A lysine on a loop of the target, a DUF1806 domain-containing protein, stands out at this binding site: in the starting antibody Fv, a tyrosine rests against it and an aspartate pairs with its charge. Beside it lie strands bearing several hydrophobic side chains.

Target sequence: MMKEVNTNELQELINSFANKDVFIHLETTNGSYATHYNEGFFNAGAFIRNVQIRYELGKVVGDAPHRVGLKMPHGWVYAQGITHFELDDQGRLLMAGLDNTGKLAVALEISETPFAY

Starting Fv: VH: QVQLQQSGPRLVRPSQTLSLTCAISGDSTKNIQAQWSWIRQSPSRGLEWLGRTYAASNGGNDYAVSVKSRITVNPDTSRNQFTLQLNSVTPEDTALYYCARTQQRLKRITATYFDYWGQGTLVTVSS VL: QSALTQPASVSGSPGQSITISCTGTSSDVGYRDNVNWYQQHPDKAPKVLLYEVSKRASGVSSRFSGSKSGNTASLTISGLQAEDQADYHCSSLDPDNLWVFGGGTKLTVL

Predicted structure:
């Protein structure tokens, strides 16, 4: 079960995937529910699915909701709004962000093996 | 294994509040991926989704337009349960009421399907 | 929110194939891939058969299949068996992620 971010624990998990070839799932939306509360507001989203990267350094920054950055030689993967995390039974690091109403708005996942879709 | 156990009165008088409780075992109201719904069924209208609440104790709700002005769905994290309150009932609110779960997924942020259902509570609204 | 339209009843003989339709609008069935099908035997809660239009839930026979074209989703049951006699319900999500159900279809196996 996903739990609220403990910065030290999450930082250690992020460090454990550094300098390895890993698969990333990143999905964000202004909330799949955003059109319900904001008439005329277009639901926008972006995602990365099963992209393989190798980051040198990862950081958990700020207070809840947190920012997670994964630094590569020529770029970053960056997720704002992370509130919960879990290391699952397959050794995958799952990170999620809830908005202020409890709706899921962002997911960032790291795994040494590809994700199934 | 997830189980949903319903309780509450089966007879409610017109203009009163219908109140039902759904107790959860094998899952938690703290599970941020879970969404907890009430659905009712009648011969004339079939299945009708009424509303849901999210996992956080102060989380949001979504309600069907048809009942939005009268409905409240609340989690109770201390008892691992959630409730339905439907105000100002009429005989048209007579139905078999179910609680049910869906999940919001990390890899496709949207609700899934109703995977676990309570046993159902037949509520009659009459004088 | 209007219910999705299903035929009130459908019948078939053992071994035949039958199809149950579920018609919505461009705002629900036509907008989303969150189209689900549920089977309900008498005095029991519904049980999911298909989700995301065509994916079978765990333990569901390959005799059940689903498709969608435009604003209409379809459930097909091949090799009809006596235990398939039940009510069948479709559901979808509108643009605000509110659930809408079909009116239900009673399947009679002759």
């Amino acid at each position: 079960m996903m739990k609220e971010v403990n910065t030290n624990e999450l930082q250690e998990l992020i460090n454990s995937f550094a300098n390895k070839d890993v698969f990333i799932h990143l999905e964000t939306t202004n909330g799949s529910y955003a059109t319900h509360y904001n008439e005329g507001f277009f639901n926008a989203g972006a995602f990365i699915r099963n992209v393989q990267i190798r980051y040198e350094l990862g950081k958990v920054v700020g207070d809840a909701p947190h920012r997670v950055g994964l630094k590569m030689p020529h770029g970053w993967v960056y997720a704002q709004g992370i509130t919960h995390f879990e290391l699952d039974d397959q050794g995958r690091l799952l990170m999620a962000g809830l908005d202020n109403t409890g709706k899921l708005a962002v997911a960032l996942e790291i795994s040494e093996t590809p994700f199934a879709y | 294994q997830v189980q949903l156990q319903q309780s509450g009165p089966r007879l409610v008088r017109p203009s009163q509040t219908l109140s039902l409780t759904c107790a959860i075992s094998g899952d938690s109201t703290k599970n941020i991926q879970a969404q907890w719904s009430w659905i009712r069924q009648s011969p004339s209208r079939g299945l009708e989704w009424l509303g849901r609440t999210y996992a956080a104790s102060n989380g949001g709700n979504d309600y069907a337009v048809s009942v939005k002005s009268r409905i409240t769905v609340n989690p109770d994290t201390s008892r691992n349960q959630f409730t339905l309150q439907l105000n100002s009932v009429t005989p048209e609110d007579t139905a078999l009421y179910y609680c049910a779960r869906t999940q919001q997924r990390l890899k496709r942020i949207t609700a899934t399907y109703f995977d676990y259902w309570g046993q159902g509570t037949l509520v009659t609204v009459s004088s | 929110q209007s219910a999705l339209t299903q035929p009130a009843s459908v019948s078939g003989s053992p071994g035949q194939s039958i199809t149950i339709s579920c018609t919505g609008t461009s705002s629900d069935v036509g907008y989303r891939d969150n189209v689900n099908w549920y089977q309900q035997h008498p005095d029991k809660a519904p049980k999911v058969l298909l989700y995301e239009v065509s994916k079978r839930a765990s333990g569901v026979s390959s005799r059940f299949s689903g498709s969608k074209s435009g604003n209409t989703a379809s459930l097909t049951i091949s090799g009809l068996q006596a235990e398939d006699q039940a009510d069948y319900h479709c559901s979808s999500l509108d643009p605000d992620n509110l659930w809408v159900f079909g009116g239900g279809t009673k399947l009679t196996v002759l």

Every structure and effect described here is predicted, and none comes from a binding experiment. Numbering is sequential along each chain, and antibody residues are marked heavy or light.

At the start, the lysine, target K103, meets heavy Y54 and D62. CDR-H3 lays heavy L106, K107 and I109 across the strands, while heavy I32 in CDR-H1 sits against target M2, H84 and L98.

What does heavy Q33L/G60A do to the starting design? The pair is predicted to be beneficial and becomes the running best. In CDR-H1, heavy Q33 has no lasting contact, whereas leucine packs against target M2, a suitable nonpolar partner. In CDR-H2, heavy A60 gives up the glycine's backbone hydrogen bond to target T101. The pose also shifts, and heavy K107 loses its salt bridge to target E109. The new packing may explain the gain, but neither mutation is tested alone.

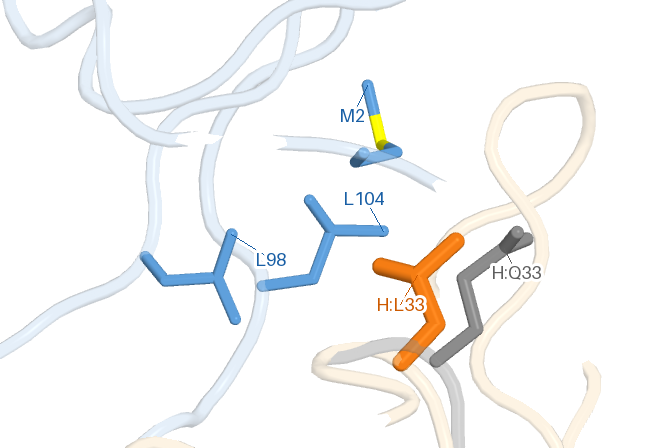
Heavy Q33L is shown with target M2, L98 and L104, with the old side chain gray, the new one orange and target residues blue. In every panel, a dashed line is a polar contact in that particular model; the text goes by what most predictions agree on, which may be fewer bonds.

How does heavy K107L fare? This candidate is superior by the score and is carried forward. Both side chains reach from CDR-H3 to target H25, F115 and Y117, but lysine also brings a positive charge close to target R92. Leucine probably suits these aromatic neighbors better and removes the repulsion, although a backbone hydrogen bond to target R49 is lost.

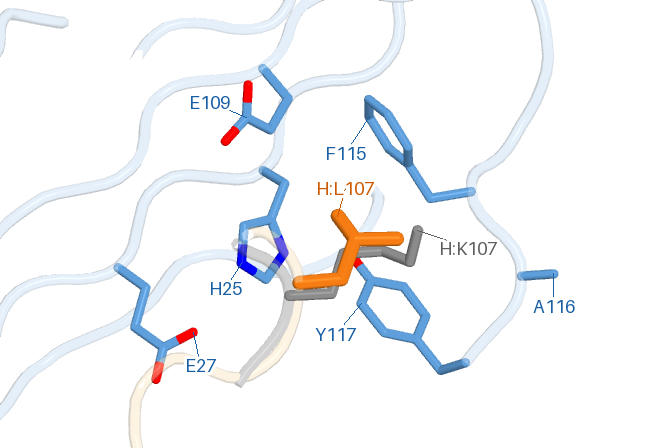
Heavy K107L is shown among target H25, E27, E109, F115, A116 and Y117.

What follows from heavy L106I/I109R? The combination is predicted to be damaging, so the running best stands. Heavy I106 loses the leucine's contacts with target L94 and L104 and its backbone hydrogen bond to H25. Heavy I109 lies along target E27, T28, T29, L104 and A105, with a backbone hydrogen bond to E27, while arginine only grazes E27. The pose shifts, suggesting that CDR-H3 no longer fits the strands as well, though either mutation could be responsible.

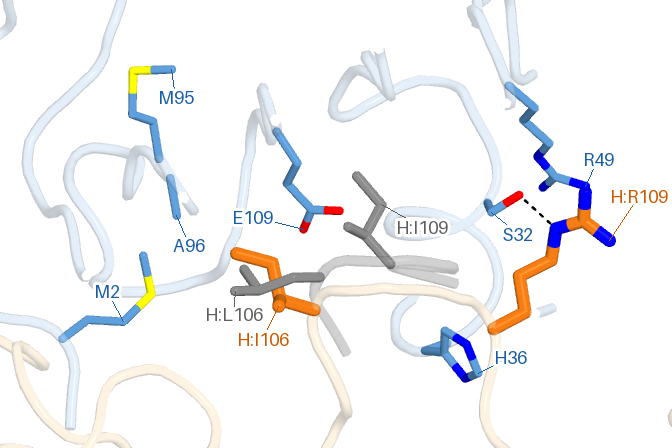
Heavy L106I/I109R is shown with target M2, S32, H36, R49, M95, A96 and E109.

What is the effect of light Y31H in CDR-L1? It is predicted to be neutral and is not kept. Tyrosine brushes target F41 and N43, whereas histidine hydrogen-bonds to the F41 backbone and leans on F42. Extra contacts in a model do not necessarily make a better candidate.

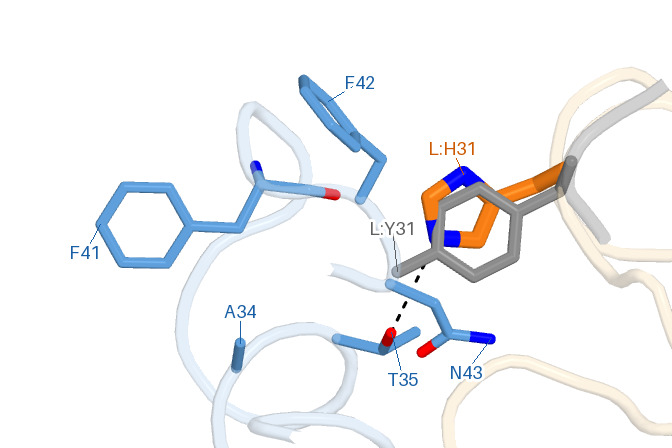
Light Y31H is shown beside target A34, T35, F41, F42 and N43.

How does light N97Y in CDR-L3 compare? The mutation is predicted to be advantageous and joins the running best. Asparagine at this stage touches target S32, while tyrosine reaches target Y33 and K103. Its broad ring plausibly suits both an aromatic neighbor and the lysine's hydrocarbon stem. Heavy T110 and light R32 also gain contacts with target Y33.

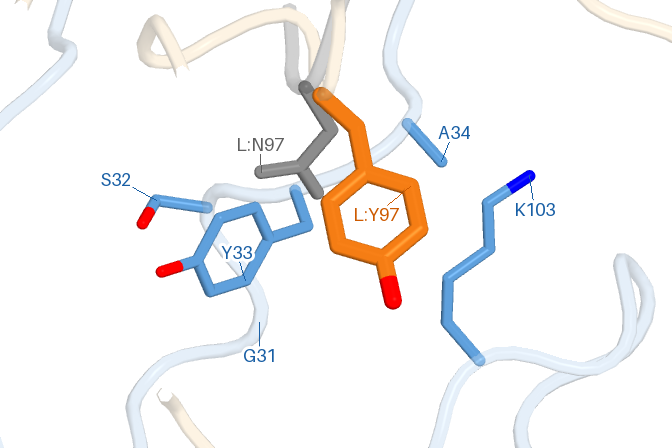
Light N97Y is shown with target G31, S32, Y33, A34 and K103.

What happens with heavy N31S in CDR-H1? The candidate is inferior by the score and is set aside. Asparagine skims target M1, and serine has no consistent partner. Elsewhere, heavy Y54 loses a hydrogen bond to target K103, and heavy I109 trades some strand contacts for others. The small local change does not readily explain the result.

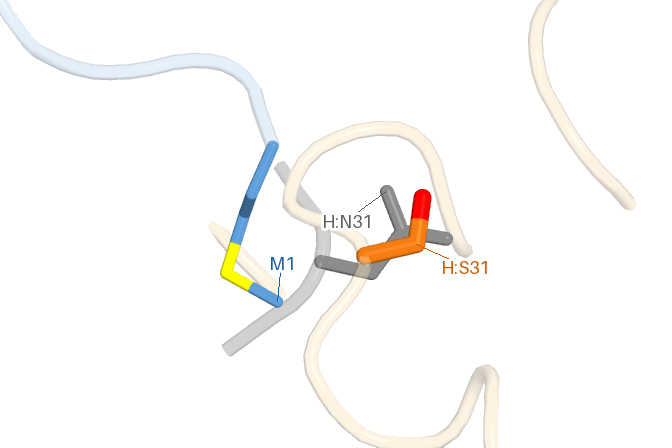
Heavy N31S is shown near target M1.

Where does heavy Q104N rank? It is level by the score, and glutamine stays. From CDR-H3, glutamine hydrogen-bonds to the backbone of target G102 and L104 and packs against K103 and L104. The shorter asparagine retains only the L104 packing, so those hydrogen bonds appear dispensable here, or else are offset by new contacts such as heavy I109 with target V106.

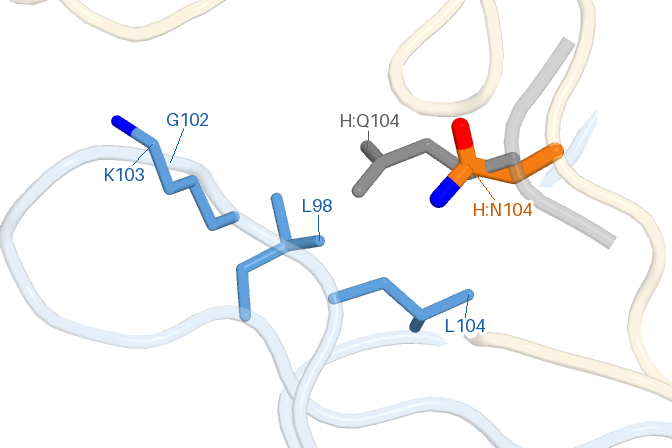
Heavy Q104N is shown with target L98, G102, K103 and L104.

What does heavy T112W do? It is predicted to be beneficial, and the candidate becomes the running best. Threonine at this CDR-H3 position makes no stable contact, but tryptophan extends to target K103. Its large ring probably covers more of the lysine's stem. Heavy L33 also gains target L104, while heavy R108 loses a salt bridge to target E27, so the effect may not be purely local.

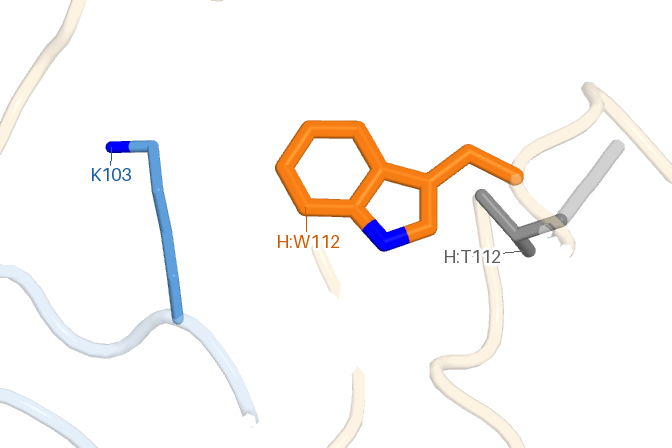
Heavy T112W is shown with target K103.

How does light Y97G fare? This mutation is predicted to be deleterious, and tyrosine is retained. In the running best, the tyrosine lies against target G31, S32 and K103 and hydrogen-bonds to the S32 backbone. Glycine manages only a glancing contact with target Y33, and heavy Y54 and Q104 lose hydrogen bonds to the lysine's loop. Together with the asparagine comparison, this suggests that the position benefits from a large ring.

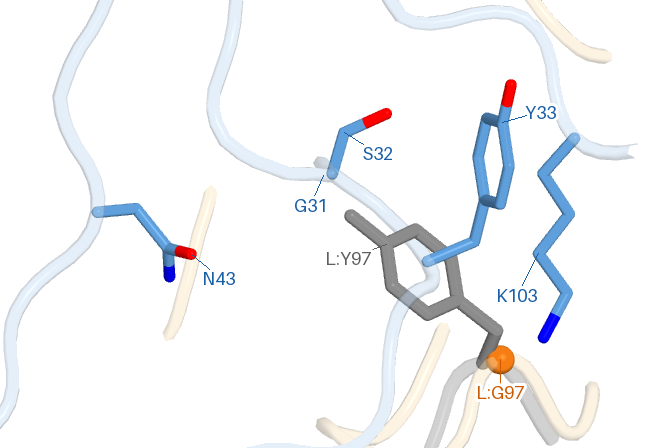
Light Y97G is shown among target G31, S32, Y33, N43 and K103.

What comes of heavy A60I? The mutation is predicted to be tolerated, with no gain, and alanine remains. Heavy A60 by now rests on target T101, and isoleucine does the same. The added bulk seems to find nothing further to cover.

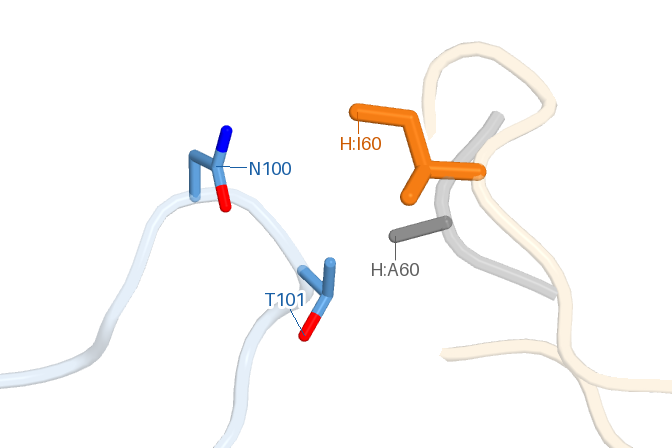
Heavy A60I is shown beside target N100 and T101.

How does heavy K30A/L33V compare? It is far inferior by the score and is dropped. Heavy A30 loses the lysine's faint contact with target M1, while heavy V33 keeps target M2 but no longer reaches L104. The pose shifts, and heavy Y54 and Q104 lose contacts around target K103. A shorter, branched side chain may fail to bridge M2 and L104, but its effect cannot be separated from that of heavy K30A.

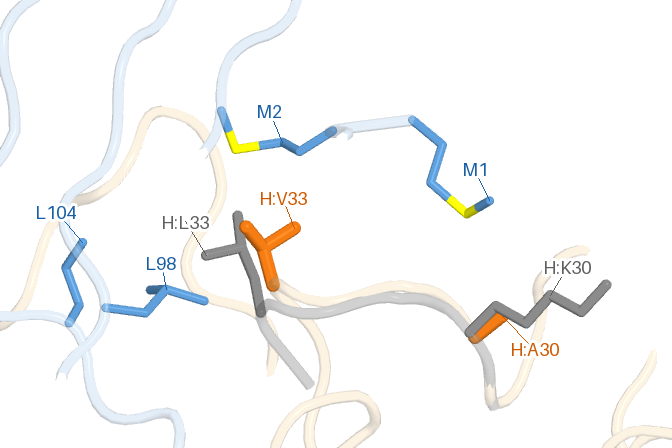
Heavy K30A/L33V is shown with target M1, M2, L98 and L104.

What is the outcome of heavy I32G/R105K? The pair is predicted to be severely damaging and is not adopted. Heavy I32 nestles against target M2, H84 and L98, whereas glycine hardly reaches M2 and L98. In CDR-H3, heavy R105K gives up only a marginal contact with target L104. Lost packing in CDR-H1 is the likelier cause, though this candidate does not isolate it.

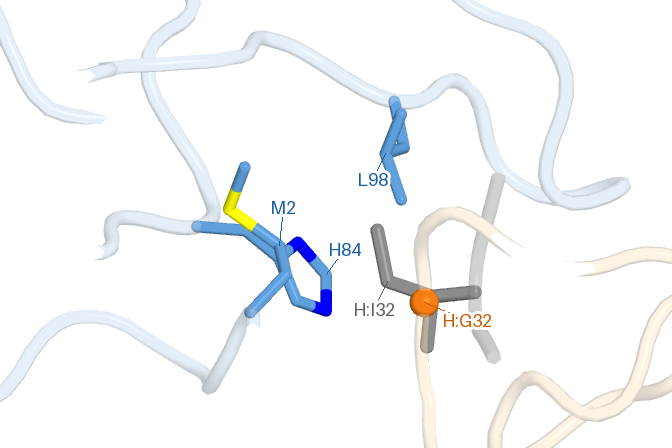
Heavy I32G is shown with target M2, H84 and L98.

And what about heavy I32V? It is predicted to be neutral, leaving the running best unchanged. Valine lets go of target M2 but still covers H84 and L98, which suggests that a somewhat smaller hydrophobic side chain is enough here.

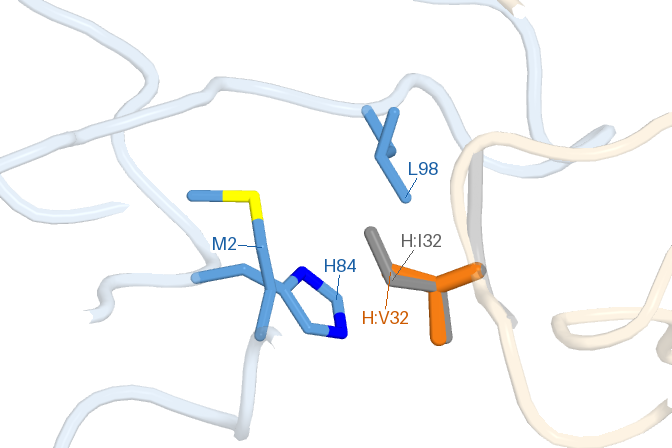
Heavy I32V is shown with target M2, H84 and L98.

What does light P95Q do in CDR-L3? The candidate is about equal by the score and is not carried forward. Proline has no persistent target contact, and glutamine only just reaches target T35, probably too lightly to matter.

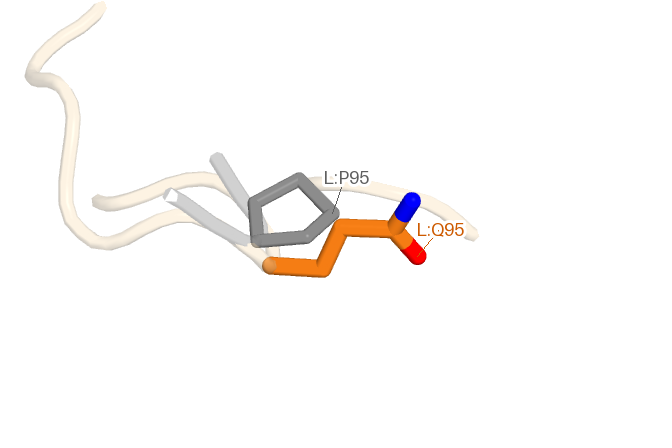
Light P95Q is shown with no target residue near enough to be drawn.

How does light P95T fare? It too is predicted to be neutral, so proline stays. Threonine likewise grazes target T35, and heavy A60 loses its contact with target T101. Light position 95 appears peripheral to the interface.

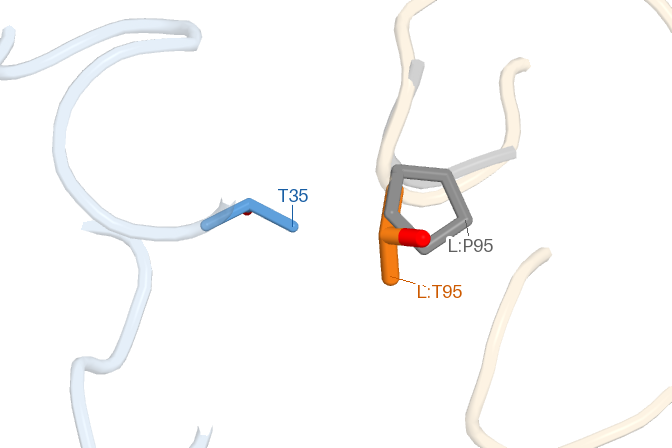
Light P95T is shown near target T35.

The best design overall carries heavy Q33L/G60A/K107L/T112W and light N97Y. It is far superior to the start by the score, and its interface is predicted with confidence.

Final Fv: VH: QVQLQQSGPRLVRPSQTLSLTCAISGDSTKNILAQWSWIRQSPSRGLEWLGRTYAASNGANDYAVSVKSRITVNPDTSRNQFTLQLNSVTPEDTALYYCARTQQRLLRITAWYFDYWGQGTLVTVSS VL: QSALTQPASVSGSPGQSITISCTGTSSDVGYRDNVNWYQQHPDKAPKVLLYEVSKRASGVSSRFSGSKSGNTASLTISGLQAEDQADYHCSSLDPDYLWVFGGGTKLTVL

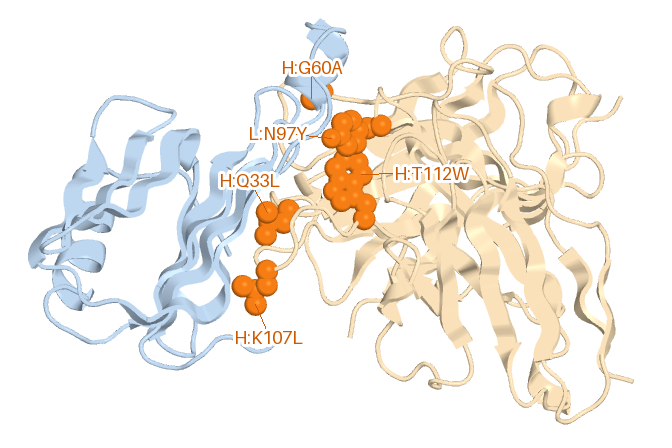
The whole final complex is shown with the target pale blue, the binder pale orange and the side chains that differ from the start as orange spheres.

The predictions favor a hydrophobic CDR-H3 against this target's strands. Heavy L106 and I109 combine packing with backbone hydrogen bonds to target H25 and E27, and heavy position 107 prefers leucine to lysine beside target F115 and Y117. In CDR-H1, the favored pattern is isoleucine or valine at heavy 32, over target H84 and L98, with leucine at heavy 33 spanning target M2 and L104. Around target K103, the predictions favor large aromatic side chains at heavy 112 and light 97, alongside the existing heavy Y54 ring and heavy D62 salt bridge.

There is some freedom at heavy 60 and 104 and at light 31 and 95. The changes to avoid, by these predictions, are glycine at light 97, serine at heavy 31, and the heavy pairs L106I/I109R, K30A/L33V and I32G/R105K, each pair giving up nonpolar packing against the target.